Q: A leucine on the target's helix offers a greasy patch between a glutamate and an aspartate. How does a 73-residue minibinder meet this site on a DivIVA domain-containing protein from Micromonosporaceae?

The target is: MRQHRIAIQMTFESNPHGTDEQFEEFLDAVQQQLDDLDREVQIAASLARRTAEFATTLEAATFEEAVNTLLVDIRTALHAAECHTGNWPQYVATDRNLQELQDV

The starting binder is: REYTRGEVERLLAEAIIEVSFEPDRIRVDIDLSERPRMSEEVRAIIAEIVAEALGPGSYVIRVGDVVMMFRVR

The predicted pose of the binder on its target:
């Protein structure tokens, strides 16, 4: 078992496009869902690009296992946020980029 | 353009910073006079400096177009 610092970046689309504030509120809801799963995830987002990077450190045997674990948690959080009635448009993740981050 | 921790500290010292303590999070809006490239390193430095100043909590930090969300224990 090793510690992996990983990040997954997603791009979100919606119709209508929505406001920057609505996207931020959506991401806040996603973070709450991740907290409910007891996963400490840092989110960094570009409001103009509608992108969000989800980063965490977790123990796994391999990088692939670490990424799959985080992906499952993100998908669970996105689904839960989609099932809640918020004042934002429905967001759909359309791109994914995976990174292993170096320790600082 | 690369920024060191010292340079980021100087930018923050000159910035307009608004802090709001909400029931479940600490919101920090930062308006920098100079816009650094918001790389992971710069974002981490800003987050660290803010967390050192304000302590434990759940943070939402906005710097221009970039928003950072994280928890400090």
């Amino acid at each position: 078992m090793r510690q992996h610092r990983i990040a997954i970046q997603m791009t979100f689309e919606s119709n209508p496009h929505g406001t920057d504030e609505q996207f931020e509120e959506f991401l806040d809801a996603v973070q709450q869902q991740l907290d409910d799963l007891d996963r400490e995830v840092q989110i960094a987002a570009s409001l103009a690009r509608r992108t969000a990077e989800f980063a965490t450190t977790l123990e796994a045997a391999t990088f692939e296992e670490a990424v799959n674990t985080l992906l499952v948690d993100i998908r669970t959080a996105l689904h839960a946020a989609e099932c809640h009635t918020g004042n934002w448009p429905q967001y759909v993740a359309t791109d994914r980029n995976l990174q292993e981050l170096q320790d600082v | 353009r690369e920024y060191t921790r010292g340079e980021v500290e100087r930018l923050l010292a000159e910035a307009i910073i608004e802090v709001s303590f909400e029931p479940d999070r600490i919101r920090v809006d930062i308006d920098l006079s100079e816009r650094p490239r918001m790389s992971e390193e710069v974002r981490a430095i800003i987050a660290e400096i803010v967390a050192e100043a304000l302590g434990p909590g759940s943070y939402v930090i906005r710097v221009g177009d970039v928003v950072m969300m994280f928890r400090v224990r």

A: Every structure and effect here is predicted, and none is measured. The binder's fourth strand pairs with a target strand, laying V67 against target E24 and L47, and M69 against that leucine, L27. Binder R25, R27, R43 and R71 form salt bridges with target D28, E24, E53 and D35, respectively. Each design alters the parent sequence, meaning the best so far.

Q: With S33→P + V66→T, would the binder hold the target more firmly?

A: No, it is predicted to hold about as firmly as before. Loop position 33 makes no lasting target contact either way, and strand position 66 only grazes target A45. Neither substitution is kept.

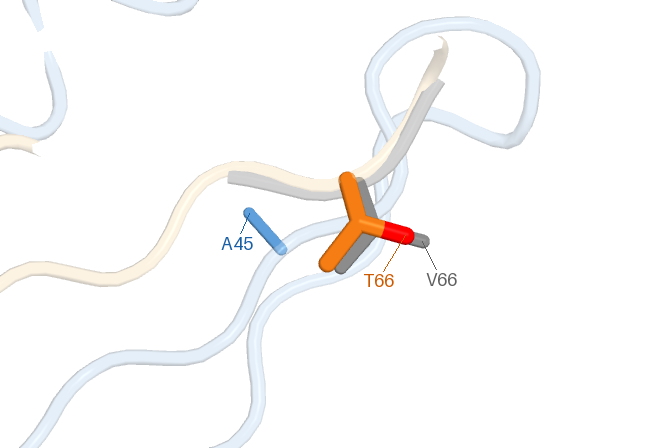
V66→T beside target A45, with the old side chain gray, the new one orange and target residues blue. Each close-up shows one of several predicted models, with close polar atoms joined by dashes; the discussion ignores those that don't recur across predictions.

Q: Does V66→T + M69→F impair binding?

A: No, predicted binding is left intact. Phenylalanine covers the same target residues as methionine, E24, L27, D28 and I43, and rests against Q31, though a hydrogen bond to it goes. One hydrophobic side chain seems to stand in for another. The parent sequence stays.

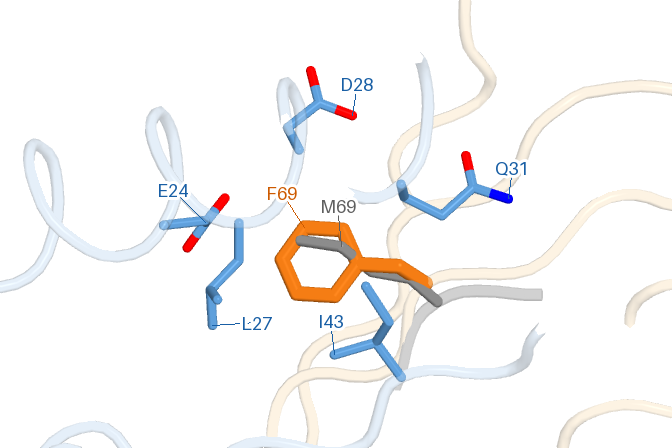
M69→F among target E24, L27, D28, Q31 and I43.

Q: If we make V67→L + M69→F, do we lose affinity?

A: No, computed affinity is about the same, so neither carries forward. Leucine preserves valine's contacts with target E24 and L47 and its backbone bond to A45, suggesting room for a slightly larger aliphatic group.

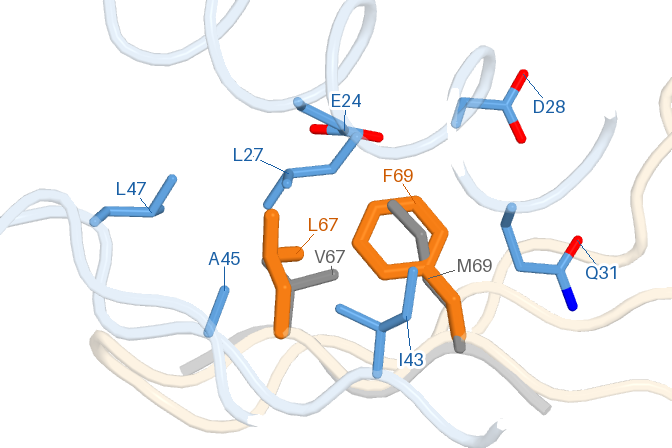
M69→F and V67→L with target E24, L27, I43, A45 and L47.

Q: Does R43→K + M69→R strengthen or weaken the complex?

A: It greatly weakens the modelled complex and is dropped. On the binder's second helix, K43 retains the contacts with target A44 and E53. R69 gains salt bridges to target E24 and D28, but also lies against L27. Partly burying a charge there may cost more than the bridges repay.

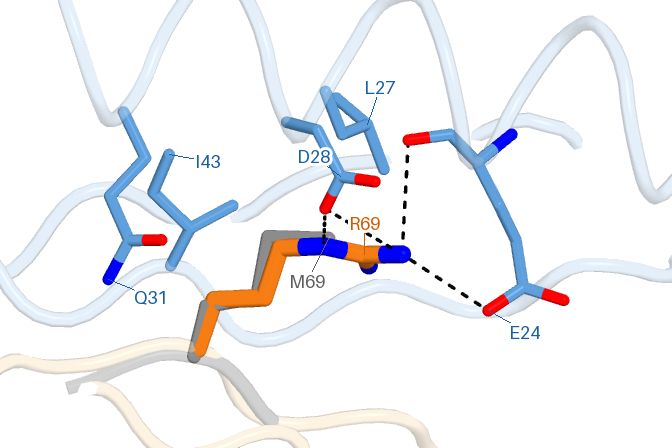
M69→R among target E24, L27, D28, Q31 and I43.

Q: Would R27→E + R62→S give a firmer hold?

A: No, a looser one is predicted, and the parent sequence stands. Position 27, on the binder's second strand, loses its salt bridge to target E24, while third-strand position 62 loses glancing contacts with target D20 and L47. Removing positive charge probably suits this acidic surface poorly.

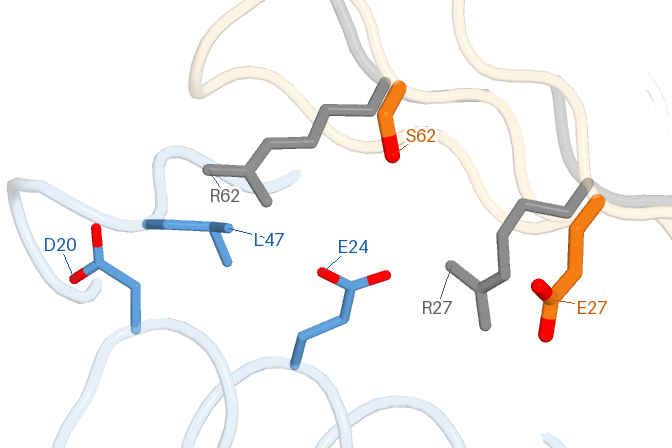
R62→S and R27→E near target D20, E24 and L47.

Q: Is binding impaired by E40→K + V60→W?

A: Yes, predicted binding is impaired, so both are set aside. K40, on the second helix, gains a salt bridge to target E53 and a hydrogen bond to Q99. However, third-strand W60 leans on target E24, binder R27 loses its bridge there, and binder M69 loses some packing. The bulky ring may be disturbing its neighbours.

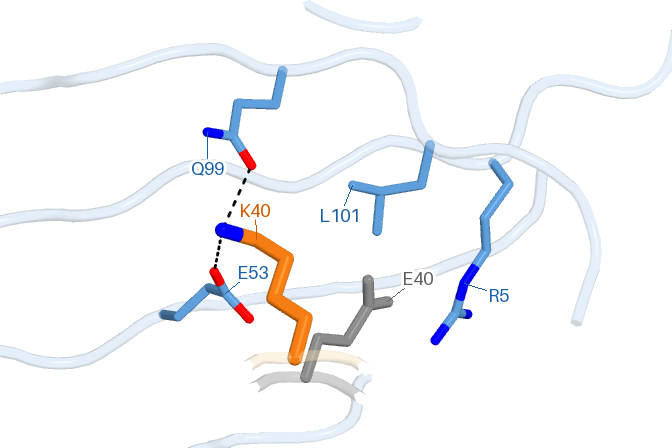
E40→K with target R5, E53, Q99 and L101.

Q: Do we lose affinity with V60→H + V67→W?

A: Yes, computed affinity falls sharply, and neither is retained. H60 meets target D28, and W67 reaches target L27 while keeping valine's contacts, but binder D65 no longer nestles against target A48. Tryptophan may be too large here, although the histidine could share the blame.

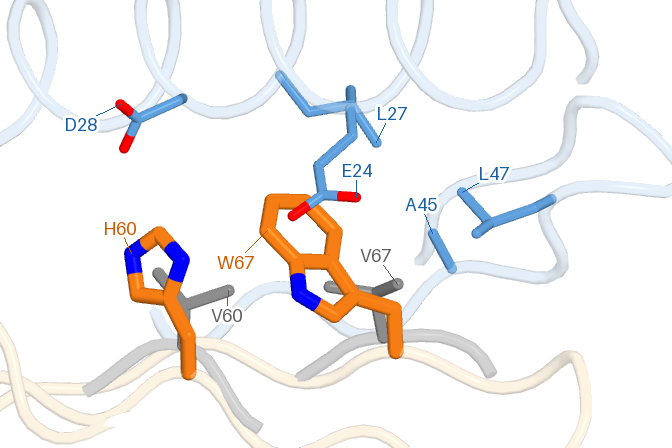
V67→W and V60→H with target E24, L27, D28, A45 and L47.

Q: Is the complex stronger or weaker with R43→L + D65→Y?

A: Weaker, by prediction, so the parent sequence remains. L43 gives up both target A44 and the salt bridge to E53. In the binder's loop, Y65 keeps the backbone pairing with target L47 but loses aspartate's other hydrogen bonds to S46, L47 and A48. Either loss of polar anchoring could account for the decline.

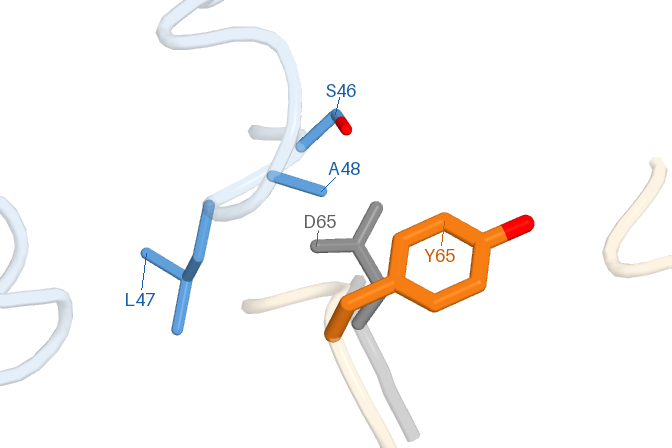
D65→Y beside target S46, L47 and A48.

Q: If the binder carried V60→I + M68→F, would it grip more firmly?

A: No, the expected grip is much the same. I60 settles against target D28 and fourth-strand F68 against target A44, where the old residues only brush, while binder M69 loses contact with target E24. The added bulk brings no evident benefit and is not kept.

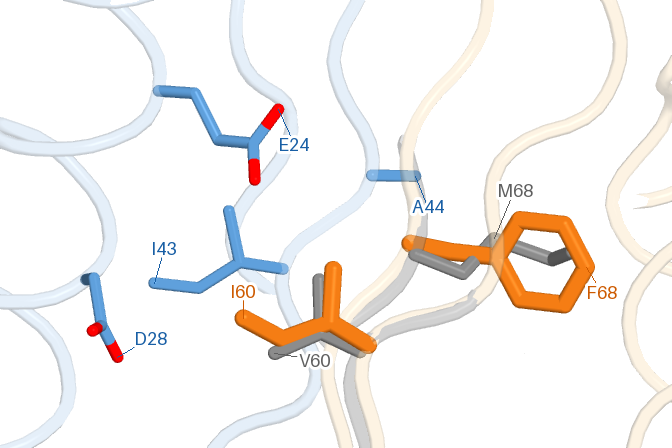
M68→F and V60→I with target E24, D28, I43 and A44.

Q: Does R62→E + M69→Y harm binding?

A: Yes, predicted binding suffers badly, and the pair is discarded. E62 puts a negative charge near target E24. Y69 packs much as phenylalanine does, but hydrogen-bonds to the backbone of target E24. Since phenylalanine is tolerated, charge repulsion is a plausible cause, though accommodating the hydroxyl may also carry a cost.

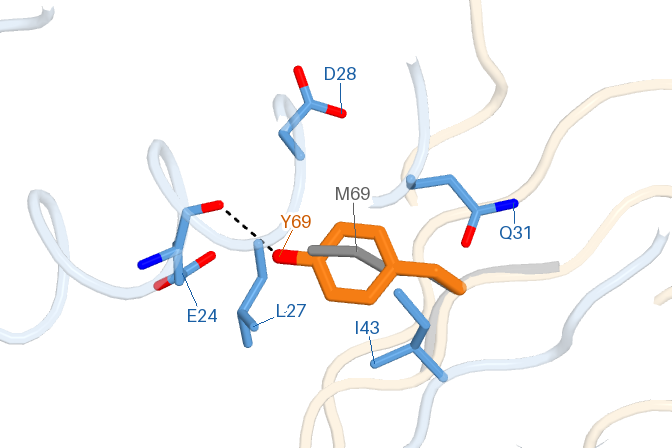
M69→Y among target E24, L27, D28, Q31 and I43.

Q: If we make R27→T + V67→M, does affinity drop?

A: Yes, modelled affinity falls, leaving the parent sequence in place. T27 cannot form the salt bridge to target E24, and M67 trades contact with target L47 for L27. This echoes the earlier loss of binder R27, but neither design isolates that substitution.

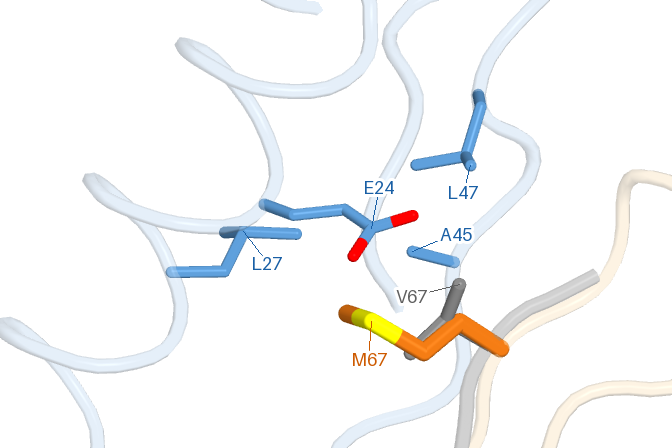
V67→M with target E24, L27, A45 and L47.

Q: Does V67→W + R71→N strengthen or weaken the complex?

A: It weakens the predicted complex severely and is not adopted. W67 touches more of the target, yet binder M69 loses its packing with target E24 and its hydrogen bond to Q31. N71 reduces the salt bridge with target D35 to a hydrogen bond. Both W67 designs fare very poorly, which suggests crowding.

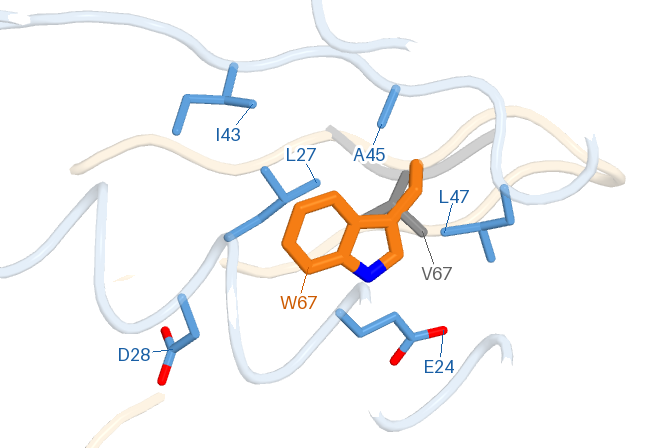
V67→W with target E24, L27, A45 and L47.

Q: Would the binder hold on more firmly with D24→Q + V60→R?

A: No, about as firmly as before in the prediction, so nothing carries forward. Binder loop position 24 still only skims target Q32. R60 forms a salt bridge with target E24 as binder R27 loses its own, so one arginine apparently replaces the other.

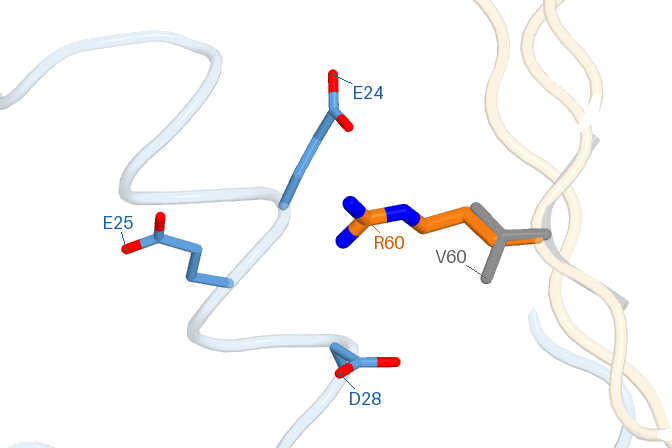
V60→R near target E24, E25 and D28.

Q: Does E40→F + V66→I impair binding?

A: No, computed binding is essentially unchanged. F40 keeps the contact with target L101 and adds R5, while I66 rests on target S46. These extra contacts seem to count for little, and the parent sequence stays.

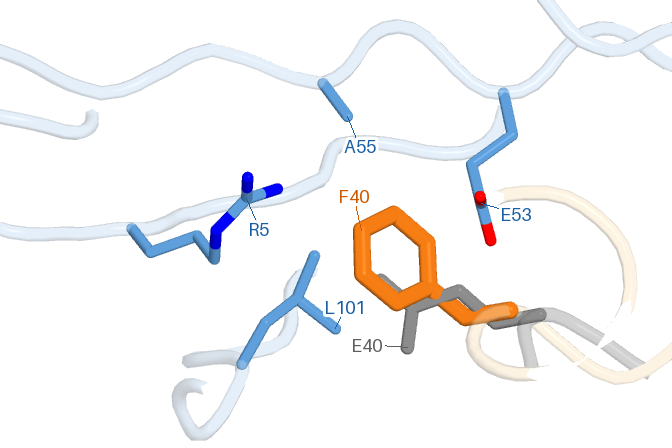
E40→F with target R5, E53, A55 and L101.

Q: If we make S58→K + R73→H, do we lose affinity?

A: No, we gain predicted affinity, and this design becomes the parent sequence. On the third strand, serine has no stable target contact, whereas the longer, positive K58 bridges to target D35 and hydrogen-bonds to Q32. At the binder's end, H73 packs against and hydrogen-bonds to the target's E40, which arginine scarcely meets. Either substitution, or both, may supply the gain.

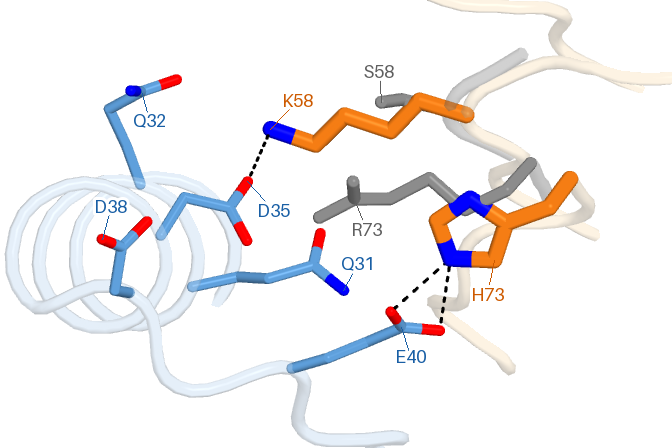
S58→K and R73→H with target Q31, Q32, D35, D38 and E40.

Q: Does V60→Q + H73→K make that complex stronger or weaker?

A: Weaker in the model, so the new parent sequence stands. K73 swaps histidine's packing and hydrogen bond for a salt bridge with target E40. Q60 hardly engages the target, but binder R27 loses target E24, and binder K58 shifts from target Q32 and D35 to D28. The new bridges apparently fail to repay those losses.

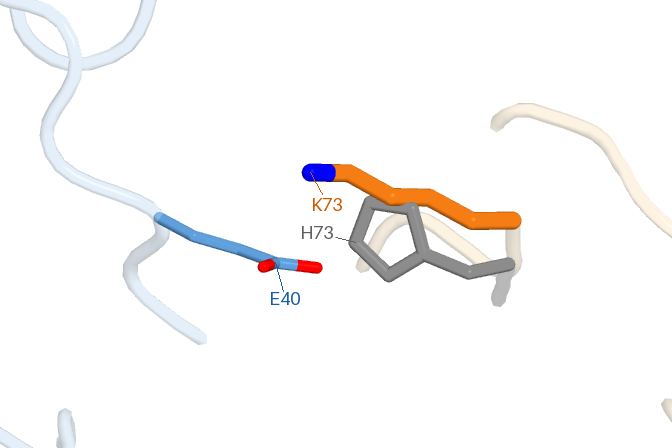
H73→K beside target E40.

Q: With E40→R + M69→W, would the binder hold the target more firmly?

A: Yes, it is predicted to hold more firmly, and both substitutions are kept. R40 retains contact with target L101, adding a salt bridge to E53 and a hydrogen bond to Q99. W69 extends methionine's packing on target L27, D28 and I43 to E24, Q31 and A45, and hydrogen-bonds to D28. A broad ring with a hydrogen-bond donor plausibly suits this greasy, acid-edged patch. Binder D65 loses some contact with target S46 and L47, and the credit cannot be divided between the substitutions.

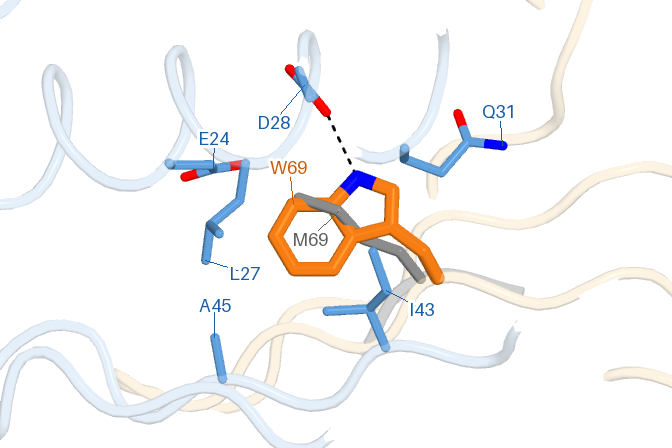
M69→W among target E24, L27, D28, Q31, I43 and A45.

Q: Which design is best overall?

A: The one carrying E40→R + S58→K + M69→W + R73→H. It is predicted to bind far better than the starting binder, and its interface is modelled with confidence.

Its sequence is: REYTRGEVERLLAEAIIEVSFEPDRIRVDIDLSERPRMSREVRAIIAEIVAEALGPGKYVIRVGDVVMWFRVH

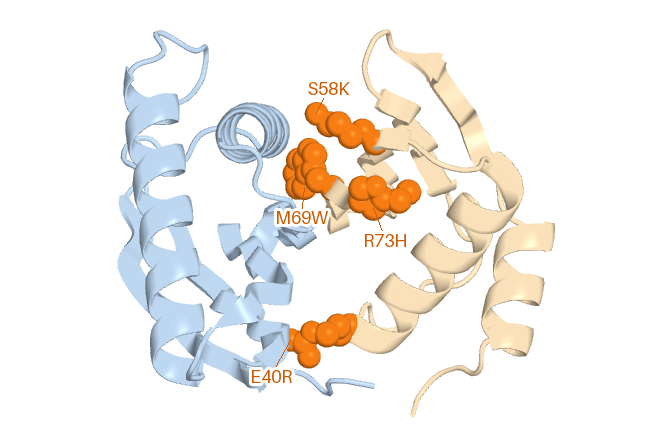
The whole final complex, with the target pale blue, the binder pale orange and side chains that differ from the start as orange spheres.

Q: What does this target want from a binder?

A: The predictions favor a binder strand and adjoining loop that pair with the backbone of target I43, A45 and L47. Along that stretch, they favor aspartate at binder position 65 for hydrogen bonding, a modest aliphatic residue such as valine or leucine at 67, and a large hydrophobic one at 69. Methionine and phenylalanine serve there, and tryptophan appears in the best design.

Around this core, they favor positive binder side chains facing the target's acids: R25 at D28, R27 at E24, R40 and R43 at E53, and K58 and R71 at D35. Binder H73 adds a hydrogen bond to target E40.

Because the substitutions come in pairs, the warnings are inferences. The predictions disfavor tryptophan at binder position 67, arginine and perhaps tyrosine at 69, acidic residues near target E24, and any change that leaves E24 without a salt bridge.